The target was holo-[acyl-carrier-protein] synthase from Staphylococcus aureus.

Target sequence: MIHGIGVDLIEIDRIQALYSKQPKLVERILTKNEQHKFNNFTHEQRKIEFLAGRFATKEAFSKALGTGLGKHVAFNDIDCYNDELGKPKIDYEGFIVHVSISHTEHYAMSQVVLEKSAF

Starting antibody Fv, each chain numbered sequentially: VH: EVQLVESGGGLVQPGGSLRLSCAASGFDVDNHVMNWVRQAPGKGLEWVGEILYRLLLLTTHYAESVKGRFTISRDDSKNSLYLQMNSLKTEDTAVYYCAREARIRIRATDDDYYKAPWGQGTTVTVSS VL: DIVMTQTPLSLSVTPGQPASISCKSSQSLVYGNGKNLLNWVLQKPGQSPQRLIYEASKRDSGVPDRFSGSGSGTDFTLKISRVEAEDVGVYYCMQDLDYLTFGQGTKLEIK

A model of the two together, with the target as the first chain:
Amino acid sequence: MIHGIGVDLIEIDRIQALYSKQPKLVERILTKNEQHKFNNFTHEQRKIEFLAGRFATKEAFSKALGTGLGKHVAFNDIDCYNDELGKPKIDYEGFIVHVSISHTEHYAMSQVVLEKSAF
Amino acid sequence: EVQLVESGGGLVQPGGSLRLSCAASGFDVDNHVMNWVRQAPGKGLEWVGEILYRLLLLTTHYAESVKGRFTISRDDSKNSLYLQMNSLKTEDTAVYYCAREARIRIRATDDDYYKAPWGQGTTVTVSS
Amino acid sequence: DIVMTQTPLSLSVTPGQPASISCKSSQSLVYGNGKNLLNWVLQKPGQSPQRLIYEASKRDSGVPDRFSGSGSGTDFTLKISRVEAEDVGVYYCMQDLDYLTFGQGTKLEIK
């Protein structure tokens, strides 16, 4: 049973501007695992696209919950990783989480679908 | 090691002011919800106020008994939390603790965020 | 504000015997993902508070397995299967679903 769906669309230039003002933003959006991946990119454009995609994913996840994250879960608690096939995934107790991320030159978009787990 | 150390307590007359500090080590205060909690002599624990972490809208909330008199702030460069107490009353006499509010555990990959440390406390006495 | 009501307010227990503390909240403590945001905090004599149990039933690191938490929604219980001398102190239930609120405290003493 689908619990919720969330979508977020973000301008990559907005993420670039925020990052330029507050480089610490990386540590506030990304988990330590995601920061490791972020720091391994060699091109700055790819770094910003990754950051924008993960930001959009965490916004979409928050929307899919229906209640938002509130004060109890921060963006850097939500780990979005890739499986063996390169598919983005999030683990969240009580749900099966489906994630898709896409971007253009100017935008990053993510869609998150939460299915209730029987457990 | 995650630690919190309060300081700045002391004796003050009613109507006076005092600023408490909470120095954090082992984590960034701007990445967590932080609380001040107090305990009057012989009494239970009473929440004083909170400050939310940086990514959220910068928001503070206060117990009704201190609203308008107390202000919570933080200084990221010193990794410290502050409680400015104005117009102090005798009923504000207490040990004041800073505490980090734990996040909900949603994965096992980083245990530090889910800890809820308390400081050792600093004593404020408001007396003529 | 969410009101937390503890019973009893005082316990006197023979070492080795069980103890049980009840906590009731004025509203549900269930967060959106089904977790109950109820904590048990111990303040030993002369010490600052320390969390023992979080999410109603999960023990913090280093907390002995003789401590167990249970309950959901508005009704919660802390049990100590065999009380030891080091367990003396004041036990508070605390909710962190909203602004922190505490029960009145339960003073545990050894007979």

All structures and binding outcomes here were predicted by computer rather than measured.

## Mutant 1: position 31 in both chains

Heavy-chain Asn31Gln was paired with light-chain Tyr31Ser. The asparagine had hydrogen-bonded to target Asn76, and the tyrosine to the backbone of target Leu69. Predicted affinity was lower than for the starting design, which remained the baseline. The complex could not be modelled reliably, leaving the cause unclear.

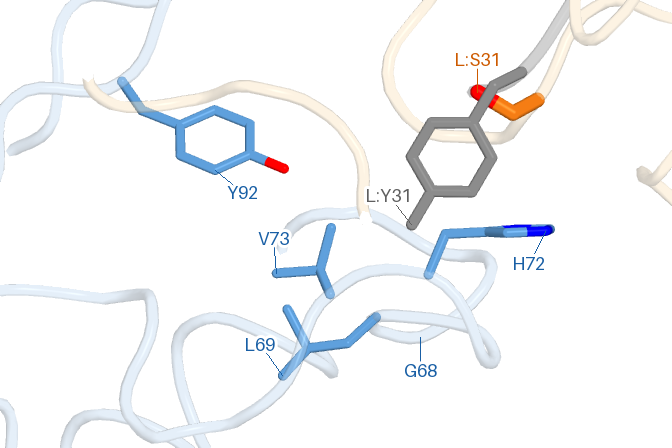
Light-chain Tyr31Ser near target Leu69 and His72, with the old side chain gray, the new one orange and target residues blue. In every panel, a dashed line is a polar contact in that particular model; only those that persist from model to model count as bonds in the text.

## Mutant 2: two aromatic rings

Heavy-chain Asn31Tyr and Glu101Trp replaced the partner of target Asn76 and a glutamate that lay against target Lys71 in a salt bridge. The pair was expected to hurt binding. No dependable structure emerged to show whether either ring fitted.

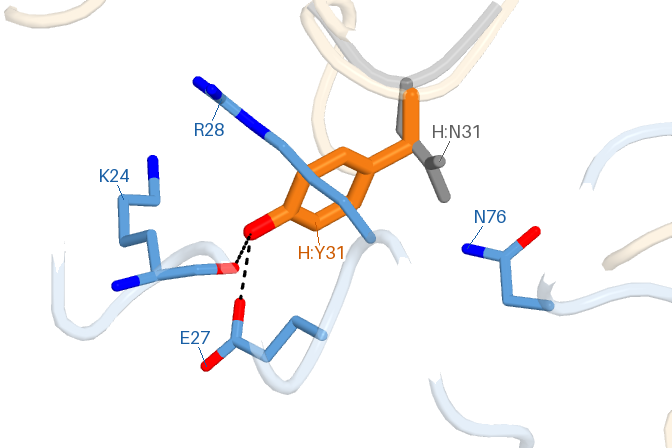
Heavy-chain Asn31Tyr near target Glu27, Arg28 and Asn76.

## Mutant 3: heavy-chain position 53

Heavy-chain Tyr53Gln changed a CDR-H2 residue with no lasting target contact. It was predicted to strengthen binding slightly and entered the baseline. The glutamine rested against target Arg28, perhaps because a flexible polar chain fitted beside that helical residue more easily than a ring.

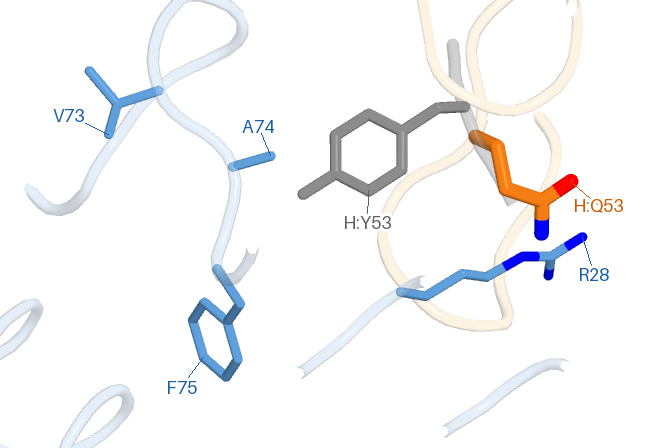
Heavy-chain Tyr53Gln near target Arg28 and Phe75.

## Mutant 4: two charged residues

Heavy-chain Asp30Gln replaced an acid salt-bridged to target Lys24 and Arg28, while heavy-chain Arg107His replaced a base lying against target Asp79. Predicted affinity was slightly lower, and neither was kept. Gln30 bonded to target Arg28 through its own backbone, and His107 hydrogen-bonded to the backbone of target Asp77, Asp79 and Asp91. These bonds may not quite have repaid the lost charge pairing.

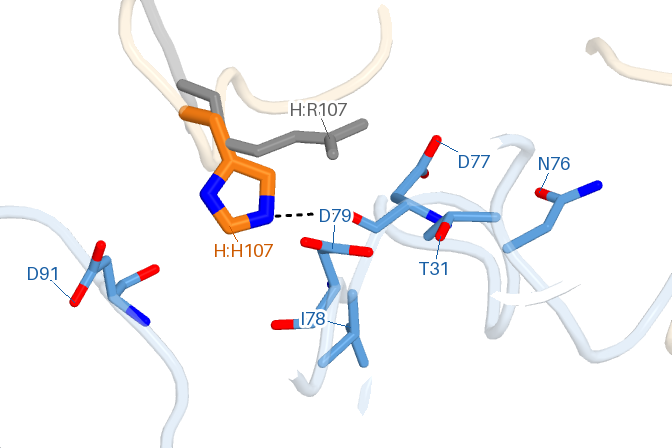
Heavy-chain Arg107His near target Asp77, Asp79 and Asp91.

## Mutant 5: the periphery

Heavy-chain Arg54Asp and Tyr113Ile came with light-chain Lys58Asn. Tyr113 had grazed target Asn76 and Asp77; the others had no persistent contacts. The set was predicted to be very harmful and was dropped. Its placement on the target was uncertain, and the sparse original contacts did not explain the loss.

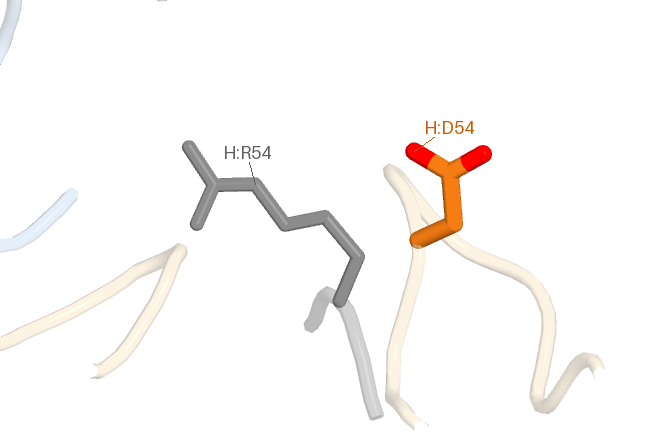
Heavy-chain Arg54Asp, with the old binder overlaid on the new pose and no target residue near enough to draw.

## Mutant 6: heavy-chain position 31

Heavy-chain Asn31Leu removed the amide that bonded to target Asn76. It was predicted to be harmless but no help, so the baseline stood. The leucine only brushed target Glu27, Arg28 and Asn76, suggesting that the hydrogen bond was dispensable.

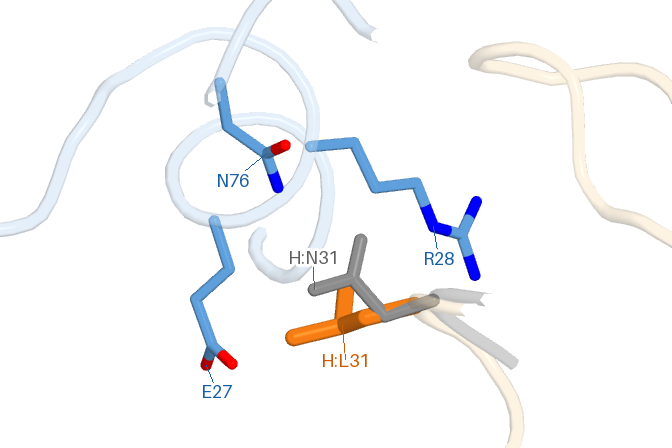
Heavy-chain Asn31Leu near target Glu27, Arg28 and Asn76.

## Mutant 7: charges in three loops

Heavy-chain Arg54Asp and Glu101Asn accompanied light-chain Lys35Arg. Arg54 had lacked a regular partner, whereas Glu101 and Lys35 had formed salt bridges with target Lys71 and Glu93, respectively. The combination was predicted to weaken binding and was discarded. Arg35 preserved the bridge to Glu93, but Asn101 lost hold of Lys71, as did the backbone of light-chain Asp98. A looser grip on that lysine was a plausible cause.

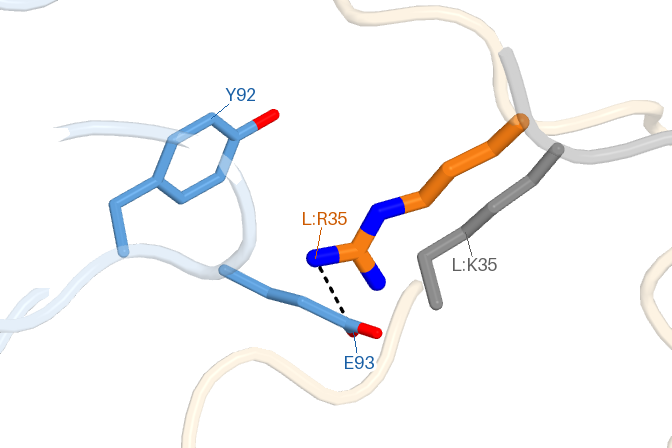
Light-chain Lys35Arg near target Tyr92 and Glu93.

## Mutant 8: small hydroxyl side chains

Heavy-chain Val33Ser and Glu101Thr shrank two residues that had pressed against target Lys71, and removed the glutamate's charge. Predicted affinity was far lower, leaving the baseline unchanged. Reduced packing around the lysine may have contributed, but the modelled structure was too uncertain to tell.

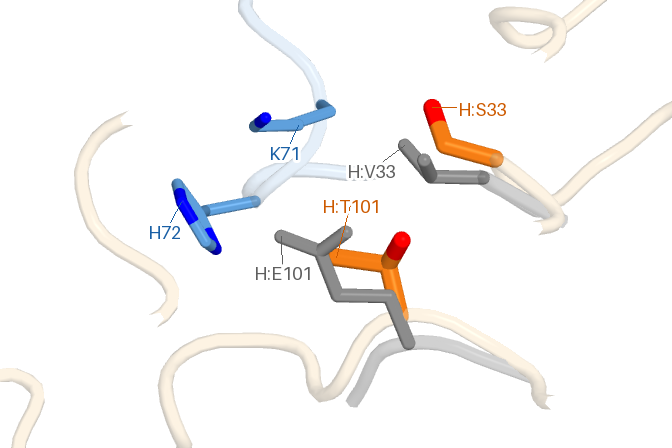
Heavy-chain Val33Ser and Glu101Thr near target Lys71 and His72, with the old binder overlaid on the new pose.

## Mutant 9: rings in place of charges

Heavy-chain Glu101Tyr was combined with light-chain Lys35His and Asp98Trp. Glu101 and Lys35 had been salt-bridged to target Lys71 and Glu93, and the backbone of Asp98 had bonded to Lys71. Together they were expected to help, and all three joined the baseline.

Tyr101 lay against target Lys71 and His72 and hydrogen-bonded to the latter. His35 bonded to target Tyr92, and Trp98 kept the backbone bond. Tyrosine may have offered a reach that asparagine and threonine lacked, with a better shape than tryptophan, although its effect was never isolated.

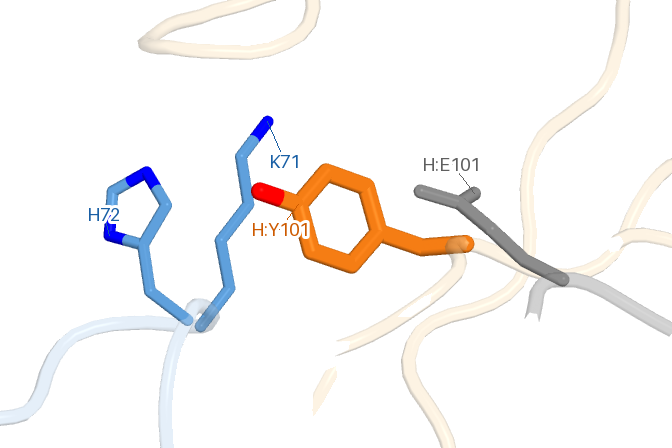
Heavy-chain Glu101Tyr near target Lys71 and His72.

## Mutant 10: redistributing charge

Heavy-chain Glu50Tyr and Tyr113Glu came with light-chain Asn33Lys. Glu50 had formed a salt bridge with target Lys71, and Tyr113 had skimmed target Asp77. Asn33 had touched target His3 and Phe95 and bonded to Lys116. The trio was predicted to weaken binding greatly and was set aside. No trustworthy structure resulted, though losing the bridge and placing an acid near Asp77 were both possible costs.

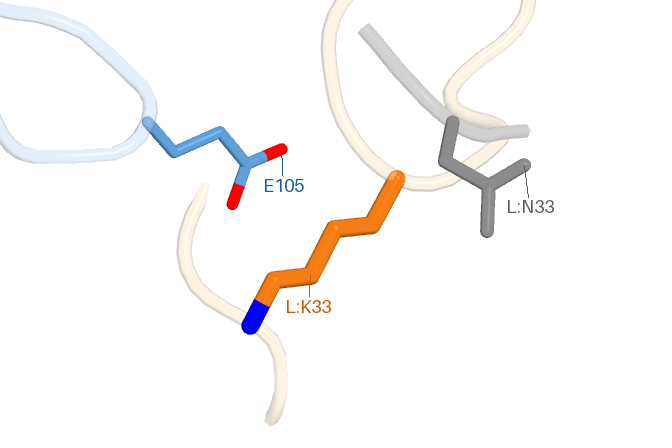
Light-chain Asn33Lys near target Glu105, with the old binder overlaid on the new pose.

## Mutant 11: aspartate and proline

Heavy-chain Arg54Asp returned alongside light-chain Gly32Pro. The arginine had no stable contact, and the glycine had only grazed target Leu65 and Thr67. Predicted affinity was higher, making this the baseline. Asp54 remained unengaged, while Pro32 nestled against target Gly66 and Thr67 and made a backbone hydrogen bond to target His3. Its ring probably added packing surface and stiffened CDR-L1.

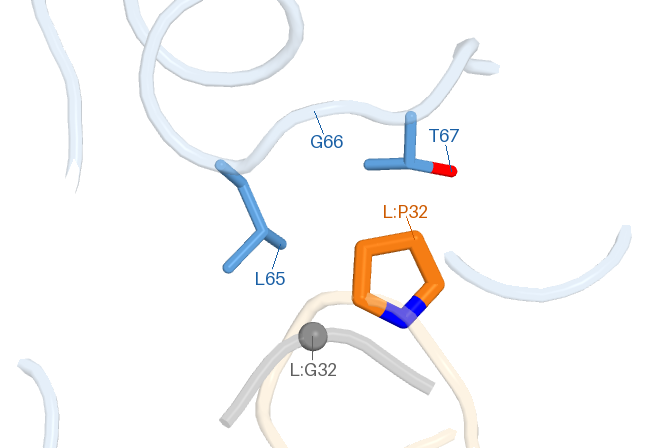
Light-chain Gly32Pro near target Leu65, Gly66 and Thr67.

## Mutant 12: aliphatic contacts and an amide

The substitutions were heavy-chain Leu52Lys and Ile106Val and light-chain Asn33Asp. Leu52 had touched target Lys71, and Ile106 had sat among target Phe61, Val73, Asp77 and Tyr92. Asn33 had contacted target Leu65 and Tyr92. The set was expected to hurt and was not retained. Val106 no longer reached Phe61, Lys52 put a positive charge against Lys71, and Asp33 exchanged Leu65 for target Phe95. Any of these might have contributed.

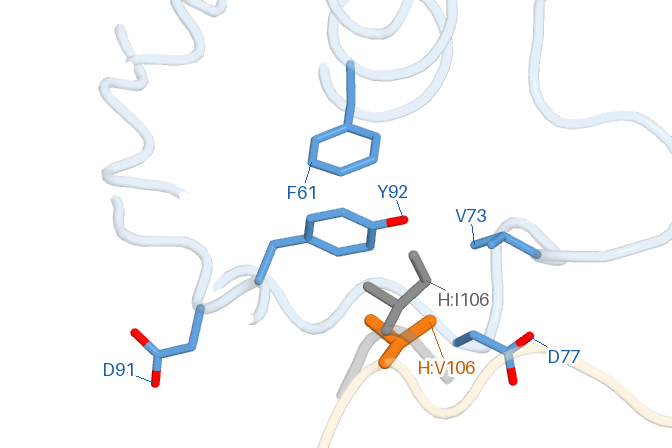
Heavy-chain Ile106Val near target Phe61, Val73 and Tyr92.

## Mutant 13: a leucine and two arginines

Heavy-chain Leu55Tyr, Arg105Ser and Arg107His were made together. Leu55 had nested among target Leu25, Ile29, Phe55 and Phe75. Arg105 had brushed target Tyr92, and Arg107 had lain against target Asp77 and Asp79. This mutant was predicted to be harmful, so the baseline held. The antibody shifted, Tyr55 lost touch with Leu25 and Phe55, and the other replacements made only glancing contacts. The hydrophobic patch may have been a poor fit for a larger, hydroxyl-bearing ring.

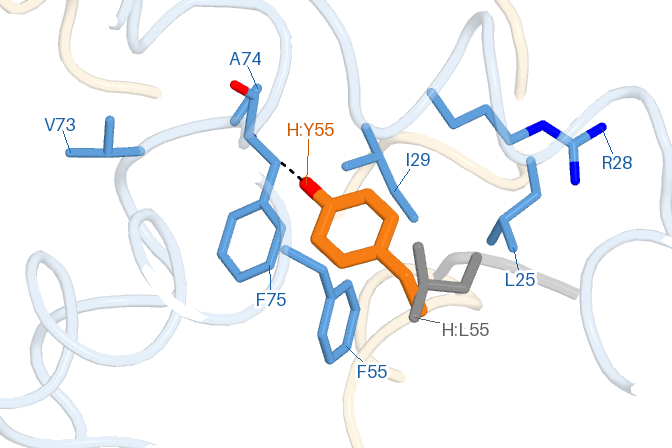
Heavy-chain Leu55Tyr near target Leu25, Ile29, Phe55 and Phe75.

## Mutant 14: light-chain position 32

Light-chain Pro32Gly removed the ring resting on target Gly66 and Thr67. The reversion was predicted to weaken binding, and proline stayed. Glycine made only faint contacts and lacked the bond to target His3. Because heavy-chain Asp54 was unchanged, this comparison isolated a predicted benefit of the proline.

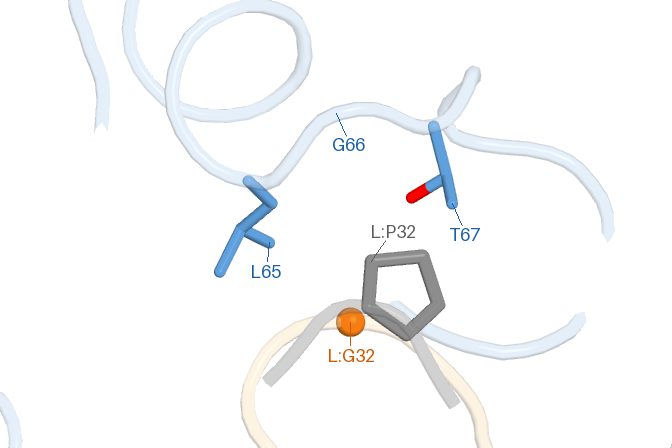
Light-chain Pro32Gly near target Leu65, Gly66 and Thr67.

## Mutant 15: two aspartates

Heavy-chain Thr109Asp was paired with light-chain Asn33Asp. The threonine had no consistent partner, while the asparagine had touched target Leu65 and bonded to target Tyr92. Predicted affinity was lower, and neither was adopted. Asp109 merely grazed the target's own Asn33. Light-chain Asp33 kept the Tyr92 bond but again traded Leu65 for target Phe95. As in mutant 12, a charge may have been costly among these largely nonpolar neighbours, though it was never tested alone.

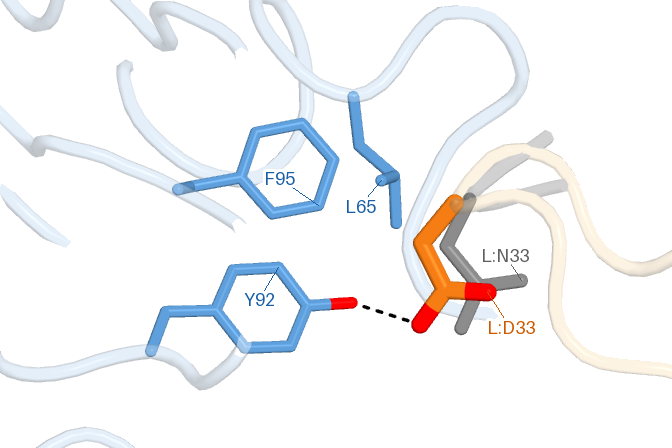
Light-chain Asn33Asp near target Leu65, Tyr92 and Phe95.

## The resulting design

Mutant 11 was the best overall, carrying heavy-chain Tyr53Gln, Arg54Asp and Glu101Tyr with light-chain Gly32Pro, Lys35His and Asp98Trp. Its predicted affinity was far higher than the starting design's, and its interface was modelled with moderate confidence.

Final sequence: VH: EVQLVESGGGLVQPGGSLRLSCAASGFDVDNHVMNWVRQAPGKGLEWVGEILQDLLLLTTHYAESVKGRFTISRDDSKNSLYLQMNSLKTEDTAVYYCARYARIRIRATDDDYYKAPWGQGTTVTVSS VL: DIVMTQTPLSLSVTPGQPASISCKSSQSLVYPNGHNLLNWVLQKPGQSPQRLIYEASKRDSGVPDRFSGSGSGTDFTLKISRVEAEDVGVYYCMQDLWYLTFGQGTKLEIK

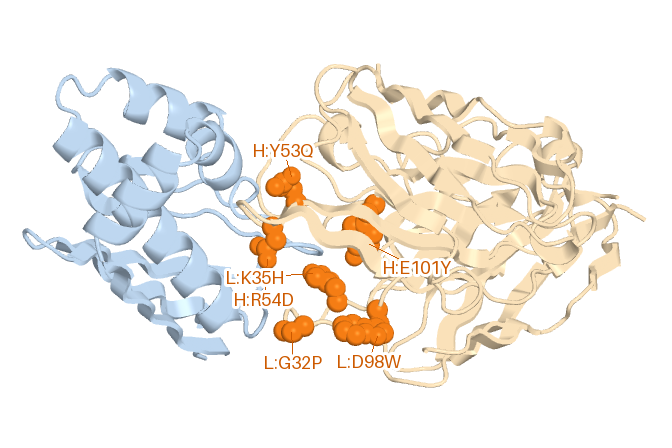
The final complex, with the target pale blue, the binder pale orange and side chains that differ from the start as orange spheres.

The predictions favored a binder that enclosed the target loop around Lys71 and His72, using an acid at heavy-chain position 50, aliphatic residues at 33 and 52, and tyrosine at 101. The backbones of heavy-chain Ile104 and light-chain Asp96 and Leu97 also held His72. Nearby, heavy-chain Leu55 and Ile106 covered hydrophobic patches, while heavy-chain Asp30 and Arg103 complemented the charges of target Lys24 and Asp77. Single substitutions supported proline at light-chain position 32 and, slightly, glutamine at heavy-chain position 53.

The predictions disfavored small polar residues around target Lys71, loss of heavy-chain Glu50, resizing of heavy-chain Leu55 or Ile106, and either charge at light-chain position 33. These cautions all came from combined substitutions and so remained tentative for any one position.